Q: The target is XerD, a site-specific recombinase from Thermaerobacter subterraneus, possibly a single domain of it.
Target sequence: MEAAILRFLKSLEAQGRSASTLKAYRWWLGRYARWCEEAGVDFRKASYQDMERFRDWLVAQGIQPQSRRQTITAVRSFYDFLAREGEVPANPVPRGLR
Starting binder, the first reference: ESESERRRRENRILDKFIFSFFAGSDVDESKVEEARSAARSMSDADRRIIVEALRASDPSEALLEELLRRVSSPEARRLIRLFLEAMRRDQ

Predicted starting complex, target first:
């Protein structure tokens, strides 16, 4: 999973995204990676239901709404990248998930 | 979940925090290995304190400094100081 996150971050860097943006995405995607580990979720096989469980977990941890939105946005962008690269069949993040 | 399973799970979670603090950074691999060694060697109580705090919060120097006061093992303190160094380098 970490190797895939690093490839995604390199693609954002190549697109001109700032170092502070890449650091923020690294933290937010790290949060998702930690949840996948705790939940026993394979990120390549994550479902819509897994994304809803992740959002609920963020709420249960007391993570503030702005930080939750930022985390979910980072995960959505990551799966857009994976889908473009053919590593997953589609983005599992529901369009309206917040 | 057995204590052994919890320890292994929490160790894997700490490895992902190490990734969050060091991935794509200028910090050489010796610092990363120092962090991993500290994570494996700390007490189970301190590991739990760090994992619970960092899971629930965005990172900040204030949070890491508070964790430094809460943990008791030298390995846990070393890991937190490595995290502080990594965070401060990004200014």
């Amino acid at each position: 999973m970490e190797a895939a996150i690093l490839r995604f971050l390199k693609s954002l860097e190549a697109q001109g995204r700032s170092a502070s943006t890449l650091k923020a995405y690294r933290w937010w995607l790290g949060r998702y990676a930690r949840w996948c580990e705790e939940a026993g979720v394979d990120f390549r096989k994550a479902s819509y239901q897994d994304m809803e469980r992740f959002r609920d977990w963020l709420v249960a941890q007391g993570i503030q709404p702005q930080s939750r939105r930022q985390t979910i946005t980072a995960v959505r962008s990551f799966y857009d990248f994976l889908a473009r690269e053919g590593e997953v069949p589609a983005n599992p993040v529901p369009r309206g998930l917040r | 979940e057995s204590e052994s399973e919890r320890r292994r799970r929490e160790n894997r979670i700490l490895d992902k925090f190490i990734f969050s603090f060091f991935a794509g950074s200028d910090v050489d691999e010796s610092k990363v290995e120092e962090a991993r060694s500290a994570a494996r060697s700390m007490s189970d109580a301190d590991r739990r304190i760090i994992v619970e705090a960092l899971r629930a919060s965005d990172p900040s120097e204030a949070l890491l400094e508070e964790l430094l006061r809460r943990v008791s093992s030298p390995e846990a303190r070393r890991l937190i100081r490595l995290f502080l160094e990594a965070m401060r380098r990004d200014q």
Every structure here is predicted, and every verdict on binding is read from those predicted interfaces, not from a measurement. The first step is F21M. F21 sits in the binder's helix 1 and packs on the target's W27. Does the edit tend to improve or spoil predicted binding?

A: It seems to do neither; the prediction is about level, so the reference keeps F21. M21 still packs on W27, and its backbone gains an H-bond to the target's R26. Methionine is also greasy and of similar size, which probably explains why so little changes.

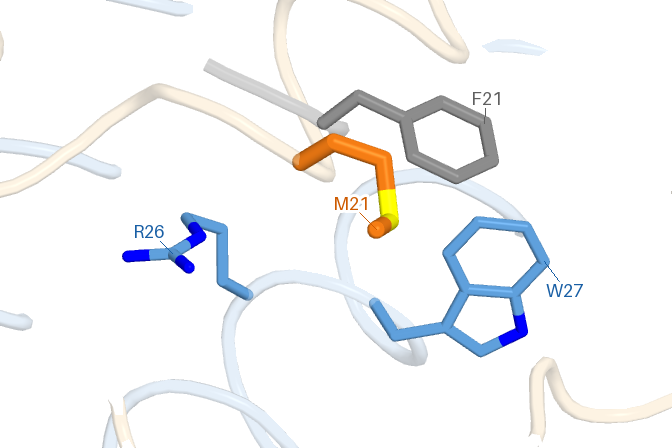
Close-up of F21M, with the old side chain in gray, the new one in orange and the target's R26 and W27 in blue. Throughout, dashed lines are the polar contacts of just the one model drawn; some don't hold up in repeat predictions, and the text doesn't count them.

Q: Next is D90S, in the loop near the binder's C-terminal end. D90 packs on the target's K23 and forms a salt bridge with its R26. Is predicted binding diminished in this variant?

A: Yes, it is plainly diminished, and D90 stays. The model cannot place S90 reliably against the target. Serine has no charge, so the likely loss is the attraction between an acid and two basic target residues.

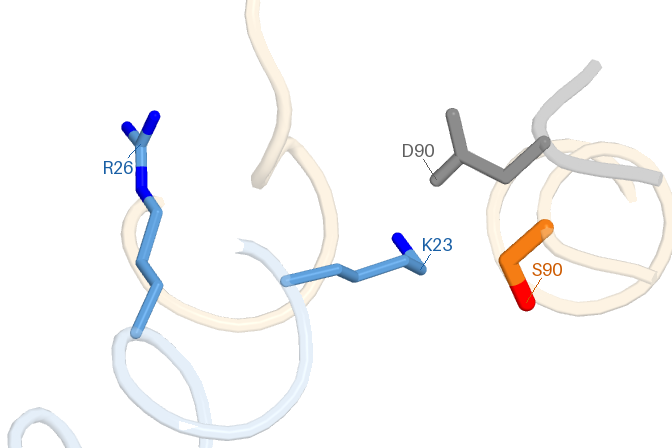
Close-up of D90S beside the target's K23 and R26.

Q: The next step pairs two helix 1 edits, I13A/K16H. I13 packs on the target's R34 and E38. K16 forms a salt bridge with E2 and packs on A33, R34 and E37. I only have budget for variants predicted to improve binding. Does this one qualify?

A: It qualifies; predicted binding goes up clearly, and both edits carry forward into the reference. A13 makes only slight contact with R34. H16 gives up the salt bridge with E2, but packs on A33 and R34 and H-bonds to E37. Histidine is usually neutral, so there may be less repulsion beside the basic R34. The edits came together, so their shares can't be separated.

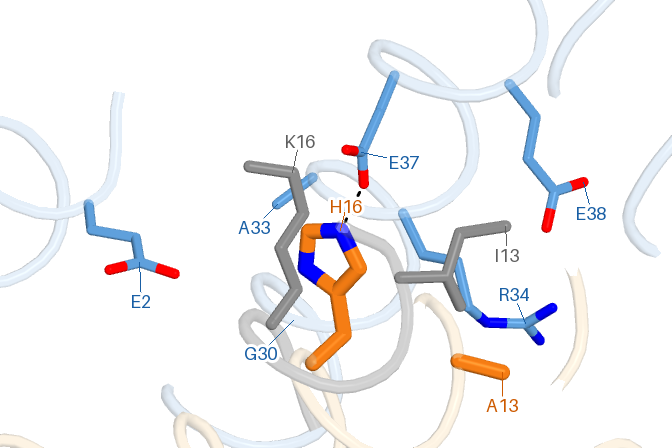
Close-up of I13A/K16H, with the target's E2, G30, A33, R34, E37 and E38.

Q: From that new reference, the step is H16R/A23L. H16 has the contacts just described. A23, in the loop after helix 1, packs on the target's R26 and H-bonds to it through its backbone. Does the pair undermine what the reference already does well?

A: Yes, the prediction is plainly worse, so H16 and A23 stay. On paper the contacts look rich: R16 forms salt bridges with E2 and E37, while L23 keeps the backbone H-bond and packs on I5, L6 and R26. One possible cost is a full positive charge returning beside R34, but the pair doesn't show which edit hurts.

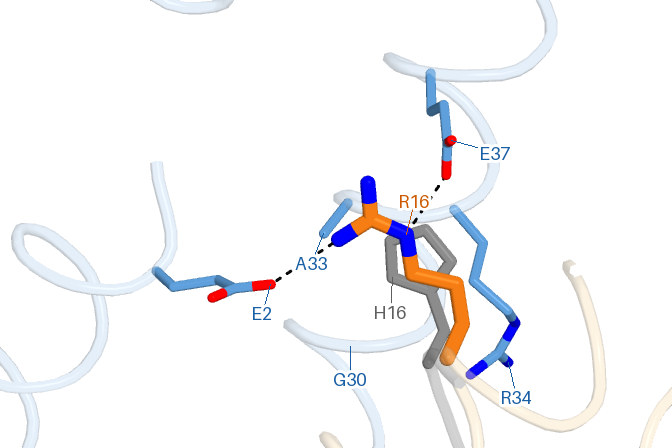
Close-up of H16R, with the target's E2, G30, A33, R34 and E37.

Q: Now A56I/P59S. A56, near the end of helix 3, packs on the target's G62. P59, in the loop that follows, packs on W27. Does the pair tend to improve or spoil predicted binding?

A: It tends to spoil it, by a large margin, and neither edit is kept. I56 only grazes R31, Q61 and I63, while S59 still packs on W27. Isoleucine's extra bulk may fit poorly beside G62, though the proline change could matter as much.

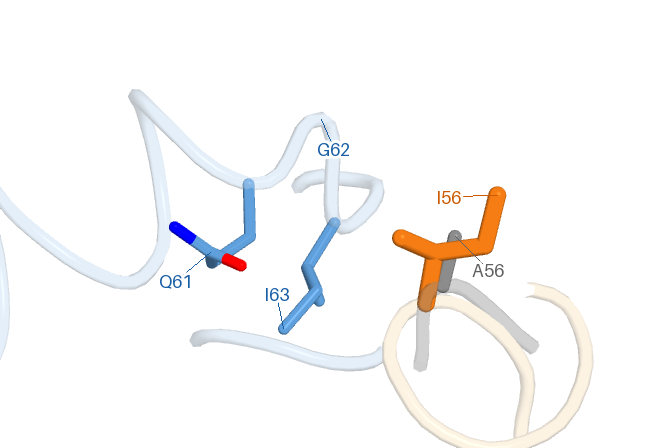
Close-up of A56I, with the target's Q61, G62 and I63.

Q: The next step is F17Y/A56G. F17, in helix 1, packs on the target's W27, and A56 still packs on G62. Is predicted binding diminished?

A: Yes, heavily, so F17 and A56 stay. Y17 keeps W27 and adds packing and an H-bond with R34, while G56 makes only faint contact with Q61, G62 and I63. The added contacts don't explain the drop. Glycine, with no side chain, may simply fill the spot by G62 less well, but the blame can't be divided.

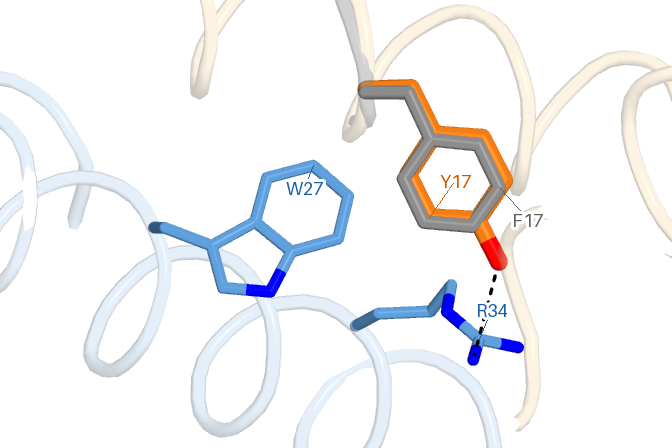
Close-up of F17Y, with the target's W27 and R34.

Q: F17W tries the same helix 1 position alone, starting from the phenylalanine that packs on W27. My budget covers only predicted improvements. Does it qualify?

A: It doesn't; predicted binding goes down sharply, and F17 remains. W17 has no reliable placement against the target. Tryptophan is larger than phenylalanine, so it may be too big for this spot.

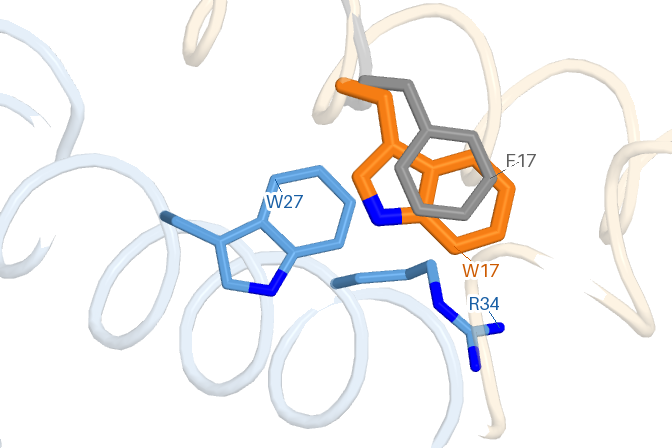
Close-up of F17W, with the target's W27 and R34.

Q: Then D58G/M87Y. D58, in the loop after helix 3, forms a salt bridge with the target's R31 and an H-bond to S67. M87, in helix 5, H-bonds to K23 through its backbone. Does the pair undermine the reference's strengths?

A: It does, and the predicted loss is large, so D58 and M87 stay. Neither G58 nor Y87 is placed with any confidence. Glycine can offer no charge to R31, which is a likely part of the loss, though M87Y may contribute too.

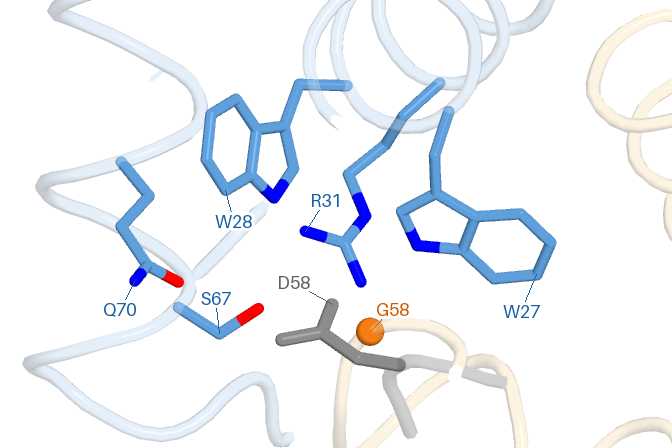
Close-up of D58G, with the target's W27, W28, R31, S67 and Q70.

Q: R55Y is next, in helix 3. R55 packs on the target's Q61, and its side chain H-bonds to that residue's backbone. Does the edit tend to improve or spoil predicted binding?

A: It tends to spoil it badly, so R55 stays. Y55 turns to other partners, packing on R34, E38 and the target's W57 and H-bonding to E38, but it loses Q61. Tyrosine also lacks arginine's positive charge, which probably suits a site next to the acidic E38.

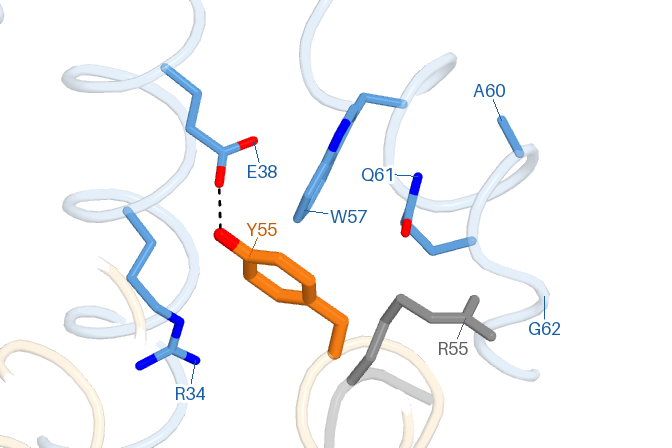
Close-up of R55Y, with the target's R34, E38, W57, A60, Q61 and G62.

Q: The next edit is F19W, in helix 1. F19 packs on the target's E2, I5 and L6. Is predicted binding diminished in this variant?

A: No; it is enhanced, and by a wide margin, so W19 joins A13 and H16 in the reference. W19 keeps all three contacts and also packs on R26 and G30. The likely reason is size: a broader aromatic side chain covers more of the target here.

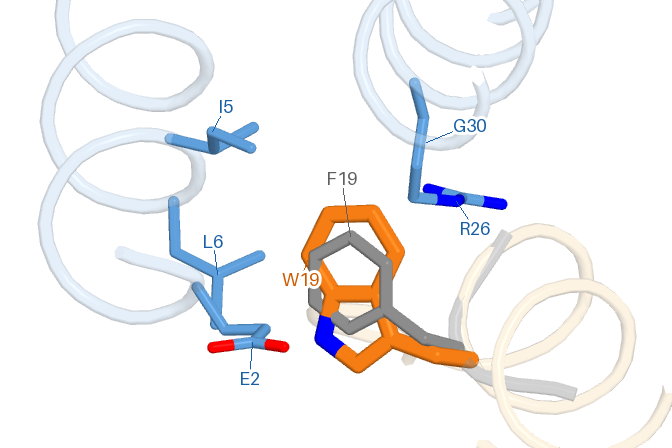
Close-up of F19W, with the target's E2, I5, L6, R26 and G30.

Q: With W19 in place, the step is S20E, its neighbor in helix 1. S20 packs on the target's W27 and H-bonds to R26 through its backbone. Would this count as a predicted improvement worth paying for?

A: It wouldn't; the prediction is far worse, and S20 stays. E20 keeps both contacts, packs on G30 and gains a salt bridge with R34. Meanwhile W19 loses its packing on G30, and R55 its H-bond to Q61. Glutamate is much bulkier than serine and may disturb its neighbors, but the contacts don't settle it.

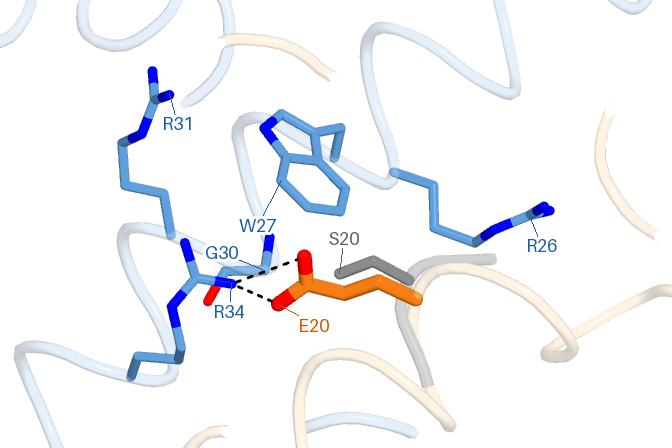
Close-up of S20E, with the target's R26, W27, G30, R31 and R34.

Q: F21M comes back, now joined by P59F. F21 packs on the target's W27 and H-bonds to R26 through its backbone; P59 also packs on W27. Does the pair undermine the reference?

A: Yes, the predicted drop is large, and both original residues stay. M21 keeps the backbone H-bond but loses W27, while F59 still packs on W27. F21M alone was about neutral in the earlier background, which points toward P59F without proving it. Phenylalanine lacks proline's rigidity, a possible cost in a loop.

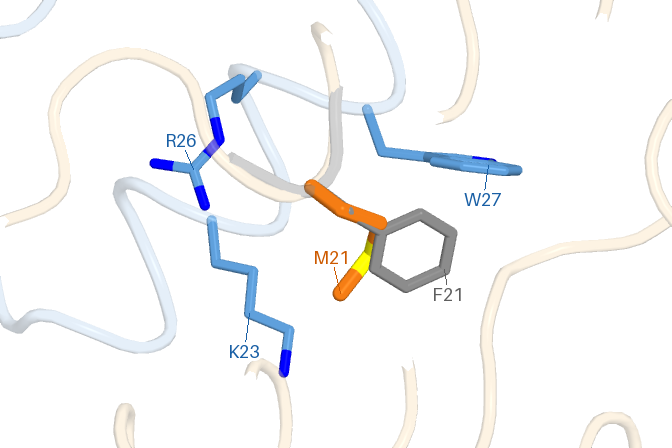
Close-up of F21M, with the target's K23, R26 and W27.

Q: Next, S57D/D58F, neighbors in the loop after helix 3. S57 only grazes the target's W27 and R31. D58 H-bonds to W28 and S67 and forms a salt bridge with R31. Which way does the pair push predicted binding?

A: Strongly toward worse, so S57 and D58 stay. D57 picks up an H-bond to S67, but F58 packs on K23 and W27 instead of keeping D58's partners. The likely cost is the lost acid opposite R31, though the two edits aren't separated.

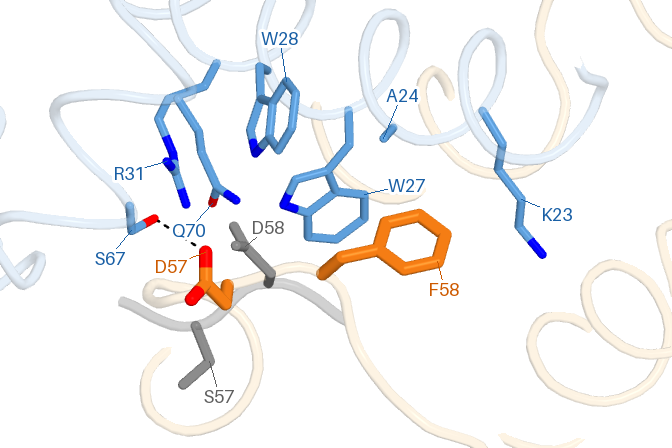
Close-up of S57D/D58F, with the target's K23, A24, W27, W28, R31, S67 and Q70.

Q: Then H16R/W19F, both in helix 1. H16 packs on the target's A33 and R34 and H-bonds to E37. W19 packs on E2, I5, L6, R26 and G30. Is predicted binding weaker in this variant?

A: Yes, much weaker, and H16 and W19 stay. R16 forms salt bridges with E2 and E37, but F19 packs only on E2 and L6. W19F undoes an edit that brought a large predicted gain on its own, so the smaller ring probably accounts for much of the loss. H16R's share remains unknown.

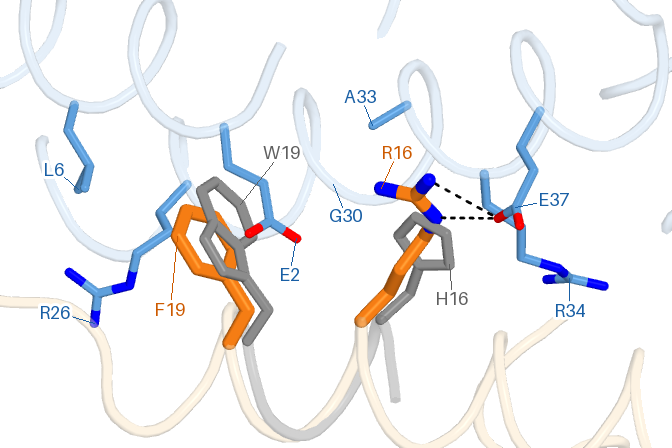
Close-up of H16R/W19F, with the target's E2, L6, R26, G30, A33, R34 and E37.

Q: The loop after helix 3 again, with S57M/P59I. S57 grazes the target's W27 and R31, and P59 packs on W27. I can still pay only for predicted gains. Does the pair qualify?

A: It doesn't; predicted binding falls a long way, and the reference is unchanged. M57 touches W27 and R31 as lightly as serine did, and I59 still packs on W27. These direct contacts don't explain the result. Losing proline's rigidity is one possibility, but S57M is not ruled out.

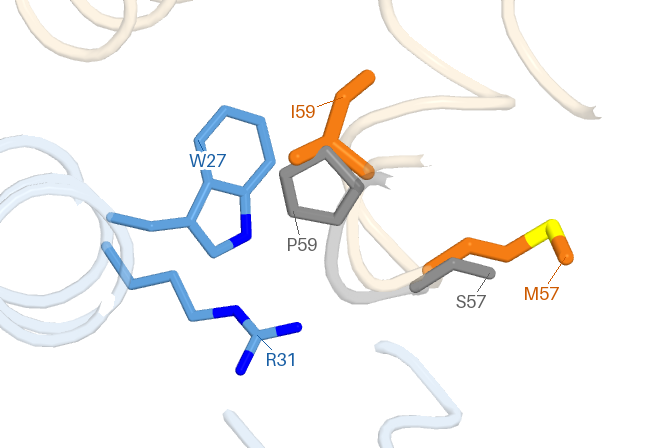
Close-up of S57M/P59I, with the target's W27 and R31.

Q: P59I alone, then, replacing the proline that packs on W27. Does it undermine what the reference does well?

A: Yes, the prediction is again far worse, so P59 stays. I59 still packs on W27, so contact alone can't be the explanation. This step shows that P59I is harmful by itself in the model, which fits the idea that the loop needs proline's stiffness.

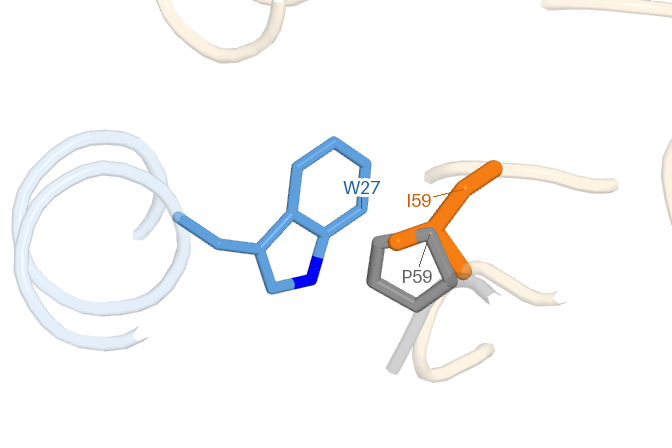
Close-up of P59I beside the target's W27.

Q: Which design stands at the end?

A: The reference carrying I13A, K16H and F19W, predicted to bind far better than the starting design.
Final binder: ESESERRRRENRALDHFIWSFFAGSDVDESKVEEARSAARSMSDADRRIIVEALRASDPSEALLEELLRRVSSPEARRLIRLFLEAMRRDQ

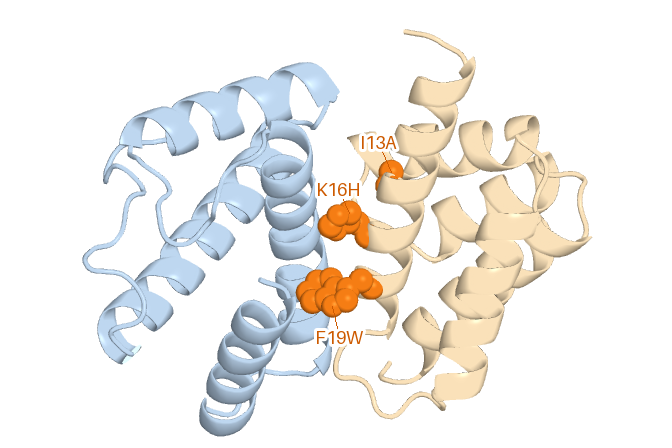
The whole final complex, with the target in pale blue, the binder in pale orange and the side chains that differ from the start as orange spheres.

Q: So what does this target want from a binder?

A: The predictions favor a helix 1 that lays aromatic side chains on the target. Position 19 wants a large one: tryptophan, over E2, I5, L6, R26 and G30, gives the clearest gain. Position 17 wants phenylalanine against W27; tryptophan fails there alone, and tyrosine fails in a pair. Position 21 is more tolerant, since methionine was neutral alone. Position 20 favors small serine over glutamate.

At position 16, histidine beside R34 and E37 is favored, though it arrived with I13A, and arginine lost only in pairs. Extra salt bridges there didn't rescue the design.

Around the target's basic residues, acids look valuable: D90 near K23 and R26, and, less certainly because its edits were paired, D58 opposite R31. R55 suits Q61 better than tyrosine does. Alanine at 56 looks the right size beside G62, again from pairs only. P59 is best left alone: every replacement lost, isoleucine even by itself, though all still touched W27.

What to avoid is judging an edit by its new contacts alone. Several variants gained salt bridges or H-bonds and were still predicted to bind worse.